# Designing a minibinder against a Pseudomonas histidine kinase

The target is a histidine kinase from Pseudomonas, possibly a single domain of it.

Target sequence: MLKEGYEGYQPLSEFLAEAEKLLAKSEDCLNHLHLISNDEEAIQCLRDSLLKLANITHARDVEPLSDFARCVHEVLDPSRNSMDLGQQVLLALKDCLTLMAWQLELVDPTSGQLNMDDSEQSLLLDALATQLDQHPPRRISSGTPYQTLSISKRNN

Starting binder sequence: LEEAIRRLRSGDLDLEELIELFMELEREYFEGRIRGEPGFDADEYRRVFSEIIRRIREKRREQQ

Modelled complex:
Amino acid sequence: MLKEGYEGYQPLSEFLAEAEKLLAKSEDCLNHLHLISNDEEAIQCLRDSLLKLANITHARDVEPLSDFARCVHEVLDPSRNSMDLGQQVLLALKDCLTLMAWQLELVDPTSGQLNMDDSEQSLLLDALATQLDQHPPRRISSGTPYQTLSISKRNN
Amino acid sequence: LEEAIRRLRSGDLDLEELIELFMELEREYFEGRIRGEPGFDADEYRRVFSEIIRRIREKRREQQ
Repeated sequence: MLKEGYEGYQPLSEFLAEAEKLLAKSEDCLNHLHLISNDEEAIQCLRDSLLKLANITHARDVEPLSDFARCVHEVLDPSRNSMDLGQQVLLALKDCLTLMAWQLELVDPTSGQLNMDDSEQSLLLDALATQLDQHPPRRISSGTPYQTLSISKRNN
Repeated sequence: LEEAIRRLRSGDLDLEELIELFMELEREYFEGRIRGEPGFDADEYRRVFSEIIRRIREKRREQQ
């Protein structure tokens, strides 16, 4: 019989289905922003969906995807001067959502692990942050010996 | 992309090879999107990605 981790309440397949639904909702919000520029309701919907995705992937220890979703959510913080989401920003967001969807497809359905490097995530995050005139959020999934102790305002 | 299609048609790729091919095509796709290369066919990439994912799922089931 299976371990305590497969309790029948939240099987891994239900997690993957919920994550896929959150990504589909994020894509819908992004499509709406192509039609109605800077719609604050669509931006908040996108942000909420990304945060939920980060939370459920974190709870499943799928940290590369969780960290990526959280970073995109942080770049879209409306308390900043970057609320003008022009077409180039929307295209960069589309690329981020596309990579998230593909990485979700590659999650091992038996272990729930994602064994991929983060170089494409960093590429897309840098492109998005550059379009919003921001510094990209720091990626935690990369092994850096001393930098977790010296995070105080270190800029790239 | 055409090379990846040939490998999928003629080779019996194992799970590791399928994941590596996916990651390689992933890089090509986003570079093409960012540069806006003429003749870039996003739908063809999407079809190939779907096929690779389908094969990955098959290989994972065979290991059960």

All structures and outcomes described here are computational predictions, not measurements.

## The surface around target Trp102 and Leu123

The first trial combines F22K, Y29R and I34R, and the prediction is a large loss for binding. In the starting binder, Phe22 rests against target Trp102 and Leu106, Tyr29 against Trp102, and Ile34 against Leu123. The variant cannot be placed reliably on the target. Charged side chains are probably poor partners for these hydrophobic groups, although no single mutation can be blamed. The starting design remains the current lead.

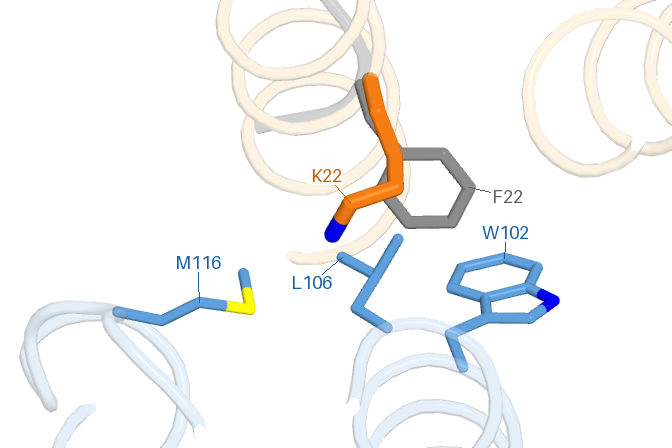
F22K is overlaid on the earlier design's pose, with the old side chain in gray, the new one in orange, and target Trp102, Leu106 and Met116 in blue. Dashes in these pictures mark polar contacts in a single prediction; a bond that most other predictions lack is treated as absent in the text.

Introduced into the current lead, E31R and R46Y produce a predicted gain in binding. Neither position had a steady partner before. Now binder Tyr46 lies against target Trp102, and binder Arg31 grazes target Leu123. Covering more of the tryptophan with an aromatic ring is a plausible benefit, though the two effects are not separated. Both mutations are carried forward.

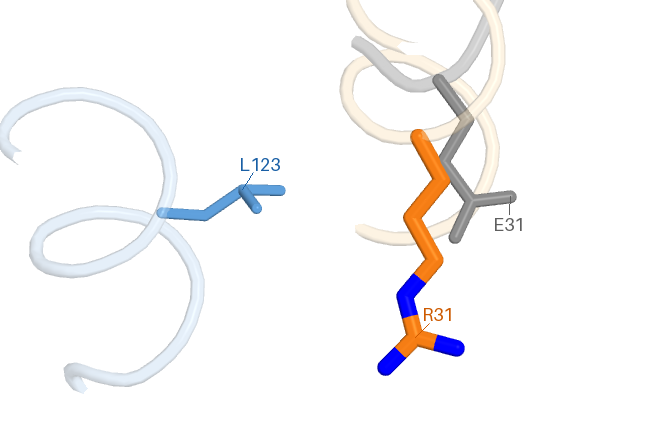
E31R is shown with target Leu123.

Variant F49L behaves in the prediction as a greatly improved binder. Leucine contacts target Trp102, as phenylalanine did, but the surrounding contacts shift. Binder Ile53 reaches Trp102, Arg31 settles against target Leu123, and Ile34 meets target Ala127. Some contacts disappear, including a salt bridge from binder Arg27 to target Asp117. The smaller side chain may let the helices seat more comfortably, and it joins the current lead.

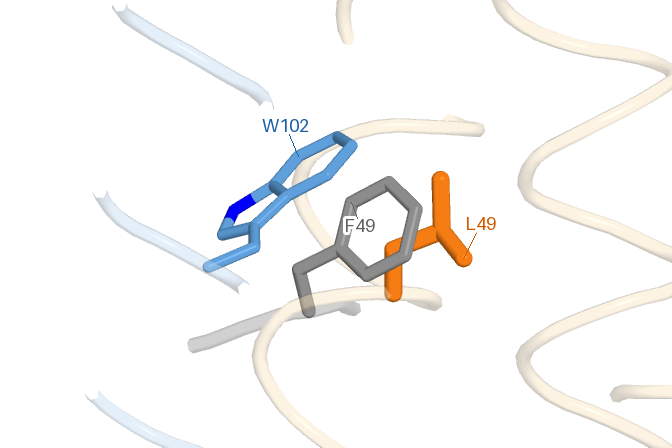
F49L is shown with target Trp102.

## The helix face at target Asp95 and Leu99

With R33K, predicted engagement with the target fades. Binder Lys33 keeps the salt bridge to target Asp95, so charge alone does not explain the result. Arginine's broad guanidinium group may offer better geometry, and the variant also loses the contact between binder Ile56 and target Leu106. The current lead keeps Arg33.

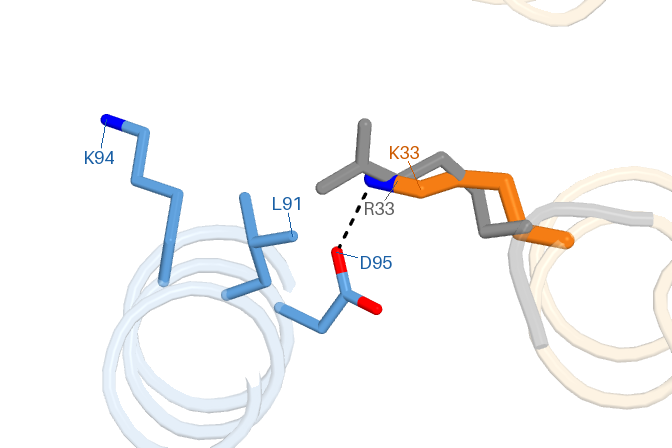
R33K is shown with target Leu91, Lys94 and Asp95.

Taken together, M23I, F30Y and R57Q are a predicted loss for binding. Binder Ile23 sits more fully against target Met116, and Tyr30 adds hydrogen bonds to the target backbone at Asp95 and Leu99. However, binder Gln57 offers target Glu105 a hydrogen bond in place of a salt bridge, and binder Glu26 loses contact with target Leu99 and Trp102. The new contacts apparently do not repay those given up, and the set is dropped.

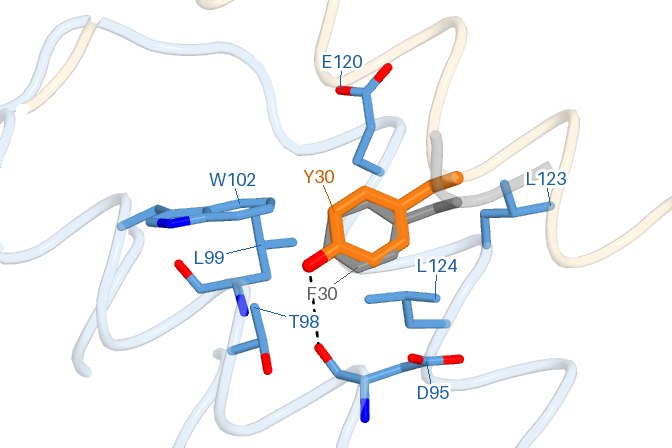
F30Y is shown among target residues including Asp95, Leu99, Trp102 and Leu124.

Placed in the current lead, F30S produces a large loss in predicted binding. Binder Phe30 spans target Asp95, Leu99, Trp102 and Leu124, and with serine there, no dependable complex emerges. Because this mutation stands alone, it shows that the position matters. A small polar side chain presumably leaves the mostly hydrophobic patch uncovered. Phe30 stays.

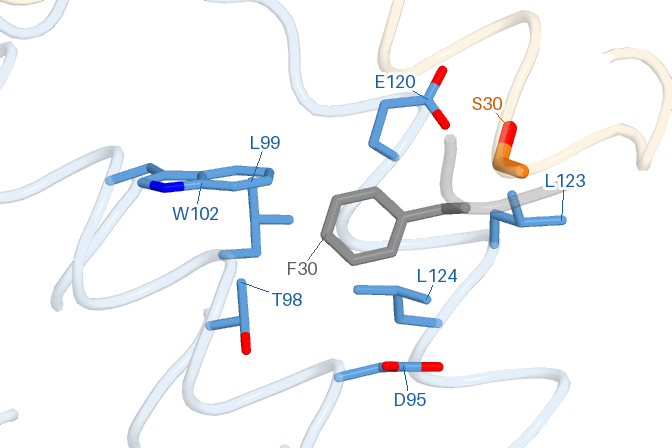
F30S is overlaid on the earlier design's pose, near target Asp95, Leu99, Trp102 and Leu124.

## From target Asp95 to Leu106

The variant carrying E26V, R33H and I53E is modelled as a severely compromised binder. Binder Val26 retains contact with target Trp102 but not Leu99 or Glu120, while His33 exchanges the salt bridge to target Asp95 for a hydrogen bond. Binder Ile53 had touched target Trp102, Glu105 and Leu106, whereas Glu53 meets only Glu105, bringing like charges together. Repulsion and lost packing may both contribute, and none of these mutations is kept.

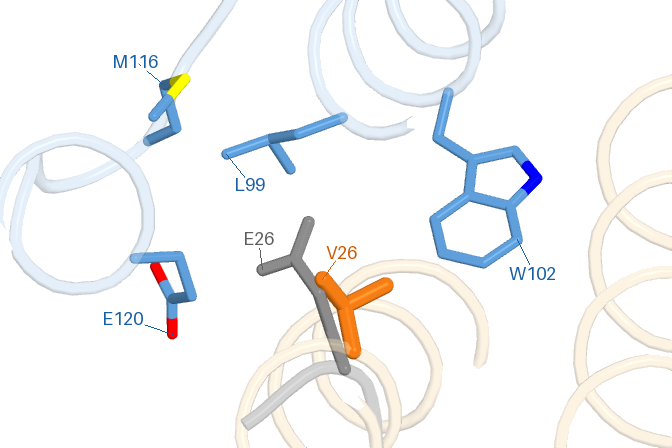
E26V is shown with target Leu99, Trp102, Met116 and Glu120.

With F22D, E26V and R31V, engagement is expected to weaken. Binder Asp22 still touches target Leu106 but gives up the phenyl ring's contacts with Trp102 and Met116. Binder Val26 again reaches only Trp102, and Val31 loses touch with target Leu123. The shorter side chains probably bury less hydrophobic surface. The current lead is unchanged.

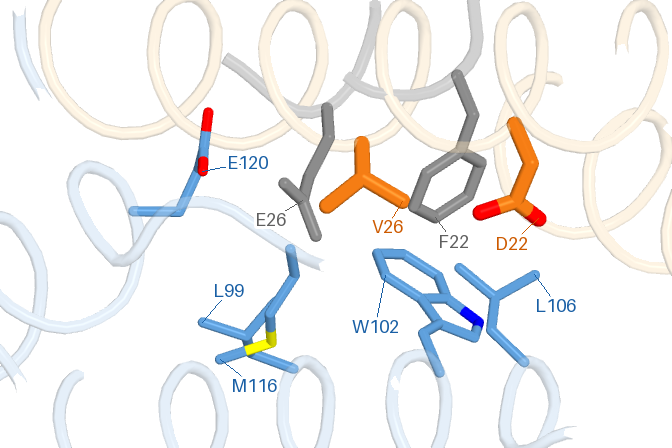
E26V and F22D are shown with target Leu99, Trp102, Leu106, Met116 and Glu120.

The pair Y29F and I56D amounts to a large predicted loss for binding. In the current lead, Tyr29 contacts target Trp102 and Ile56 contacts target Leu106, but the variant has no trustworthy bound arrangement. A carboxylate beside leucine could be costly, and so could removing the tyrosine hydroxyl. This trial cannot distinguish the two, and both mutations are discarded.

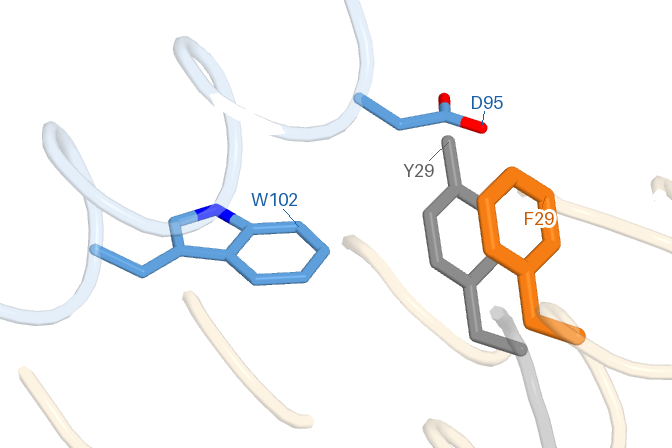
Y29F is overlaid on the earlier design's pose, with target Asp95 and Trp102.

Introduced alone, R33Y produces a large drop in computed binding. The tyrosine lies against target Asp95 but cannot form arginine's salt bridge. Alongside the milder loss with lysine, this suggests that positive charge matters here and that arginine presents it better. The binder keeps Arg33.

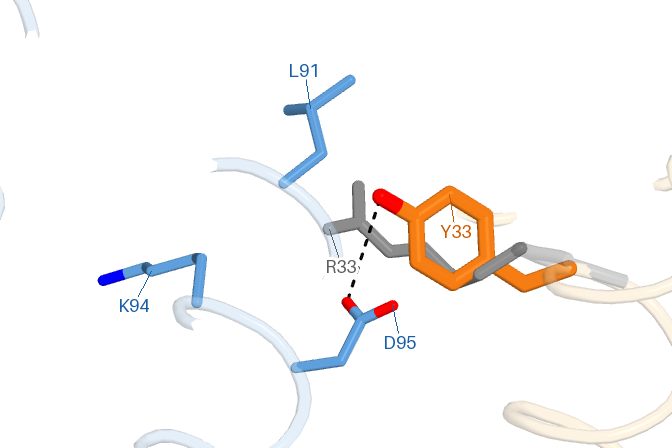
R33Y is shown with target Leu91, Lys94 and Asp95.

The variant with I19V and R33H is predicted to be a weaker binder. Binder position 19 has no steady target contact with either side chain, while His33 again makes a hydrogen bond to target Asp95 instead of a salt bridge. The lost charge pair is the likelier cause, though an effect of Val19 within the binder cannot be excluded. Neither mutation is retained.

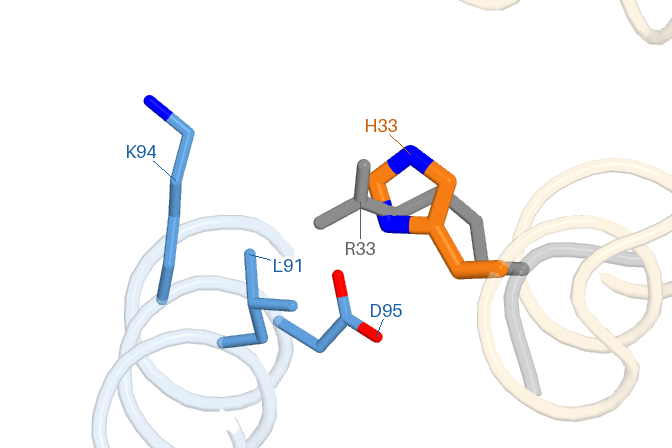
R33H is shown with target Leu91, Lys94 and Asp95.

## Target Trp102, the following loop and the periphery

With F22W and Y46K, predicted engagement remains about steady. Binder Trp22 covers target Trp102, Leu106 and Met116, as phenylalanine did. Binder Lys46 still lies against Trp102, presumably through its hydrocarbon stem. Both positions seem to tolerate some change when packing is preserved, although opposing effects could be cancelling. The current lead stands.

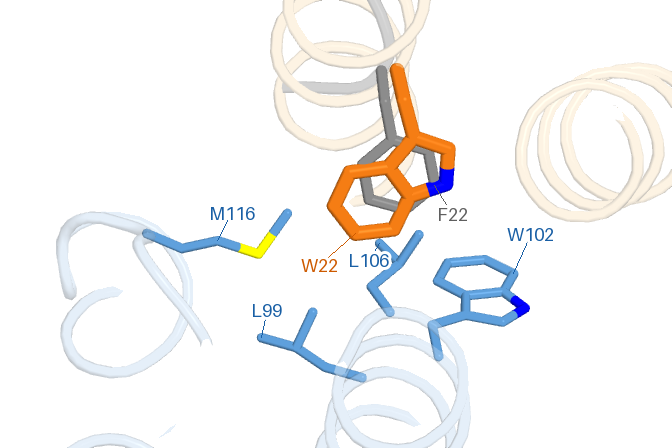
F22W is shown with target Leu99, Trp102, Leu106 and Met116.

By prediction, S50H is essentially neutral for binding. Binder Ser50 only brushes target Trp102, whereas histidine presses against it and forms a hydrogen bond. Meanwhile, binder Arg31, Ile34 and Ile56 lose their contacts with target Leu123, Ala127 and Leu106, respectively. The local gain may be offset elsewhere, and the mutation is not adopted.

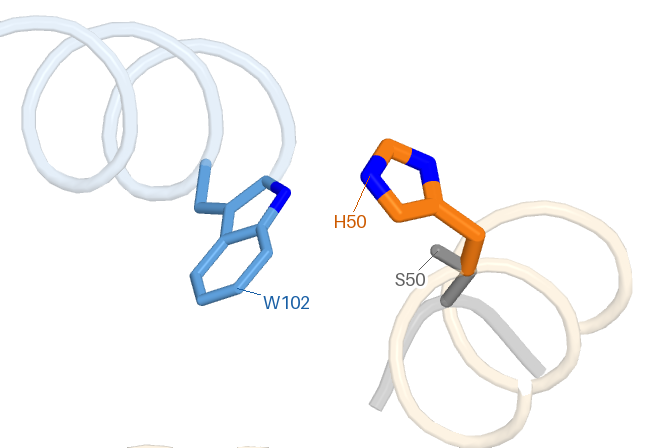
S50H is shown with target Trp102.

Added to the current lead, Q64L produces no appreciable change in predicted binding. Leucine at the binder's C terminus turns a glancing contact with target Thr110 into a fuller one, while binder Arg31 loses its packing with target Leu123. A contact at a potentially mobile chain end may be worth little. Gln64 stays.

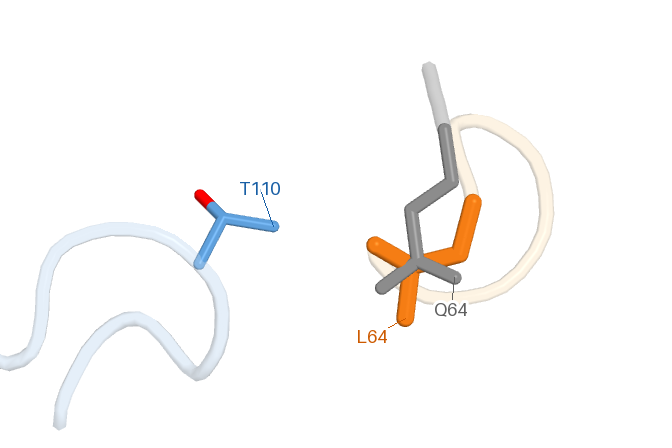
Q64L is shown with target Thr110.

The variant combining Y29E and R57Q is computed to be a much poorer binder. It removes both the aromatic ring beside target Trp102 and the positive charge paired with target Glu105, and its placement on the target becomes uncertain. Either loss could matter, as could adding negative charge near an acidic surface. The pair is rejected.

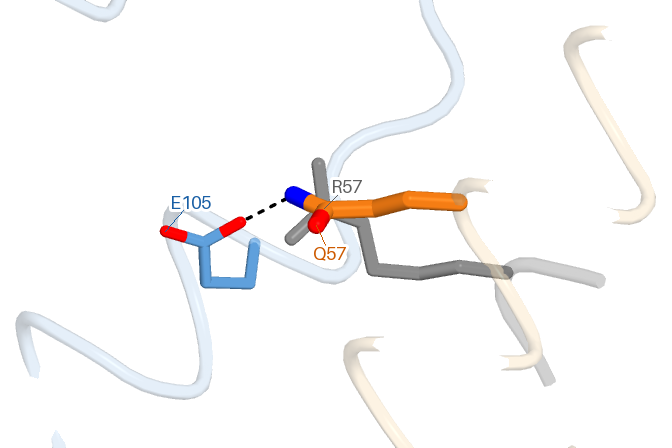
R57Q is shown with target Glu105.

With M23L, E26M and S50M, predicted engagement intensifies. Binder Leu23 makes fuller contact with target Met116, and binder Met50 rests on target Trp102, which serine had only skimmed. Binder Met26 keeps the contacts with target Leu99 and Trp102, adds Met116, and removes a negative charge from beside target Glu120. Better hydrophobic coverage and less repulsion plausibly outweigh the contacts lost, such as that of binder Ile56 with target Leu106. No mutation can be credited alone, and all three enter the current lead.

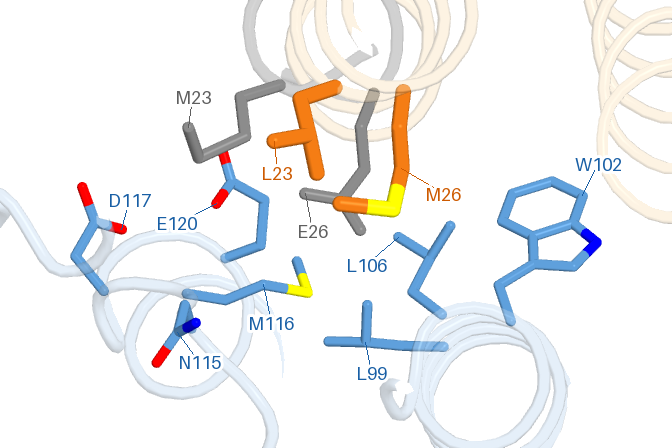
E26M and M23L are shown among target residues including Leu99, Trp102, Met116 and Glu120.

The mutation E16K makes little difference to predicted binding. Neither glutamate nor lysine at binder position 16 has a steady target contact, which probably explains why the charge reversal is tolerated. It is not carried forward.

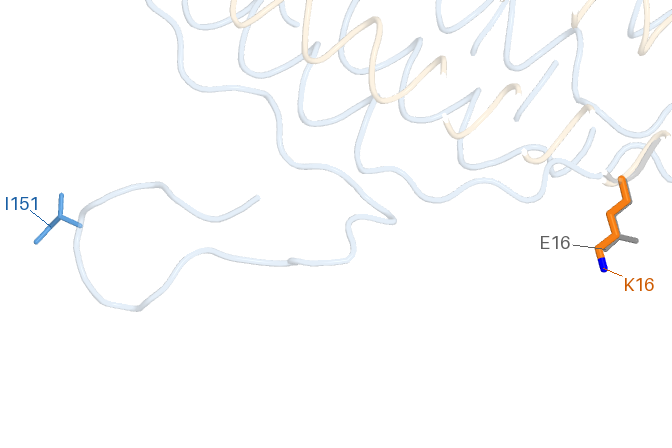
E16K is shown with target Ile151.

## The whole interface

The best design overall carries M23L, E26M, E31R, R46Y, F49L and S50M. Its interface is modelled with confidence, and it is predicted to bind far better than the starting design.

Final binder sequence: LEEAIRRLRSGDLDLEELIELFLELMREYFRGRIRGEPGFDADEYYRVLMEIIRRIREKRREQQ

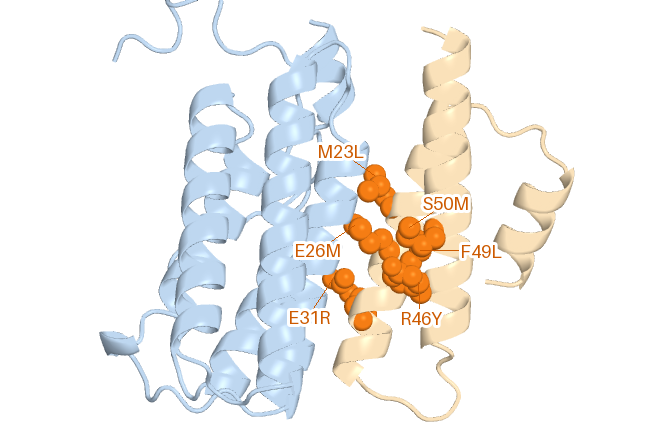
The final complex is shown with the target in pale blue, the binder in pale orange, and the side chains that differ from the start as orange spheres.

The predictions favor a hydrophobic enclosure around target Trp102, built from binder Phe22, Met26, Tyr29, Phe30, Tyr46, Leu49 and Met50. Fit appears to count for more than bulk: position 30 does far better with phenylalanine than serine, yet position 49 does far better with leucine than phenylalanine. Binder Leu23 extends the nonpolar surface to target Met116, and binder Ile34 extends it to target Leu123 and Leu124.

Around this core, the predictions favor arginines facing the target's acidic groups. Binder Arg33 pairs with target Asp95, Arg57 with Glu105, and Arg31 with Glu120, while binder Arg60 hydrogen bonds to the target backbone from Glu105 to Val107. The evidence is most direct for Arg33, where even lysine falls short.

The changes to avoid are shrinking binder Phe30 to a small polar residue and replacing Arg33. Combined mutations also argue, less directly, against charges at binder positions 22, 29, 34, 53 and 56, and against neutralizing Arg57. An added hydrogen bond or peripheral contact brings no predicted benefit in these trials when it is offset by losses elsewhere, so each mutation is best judged across the whole interface.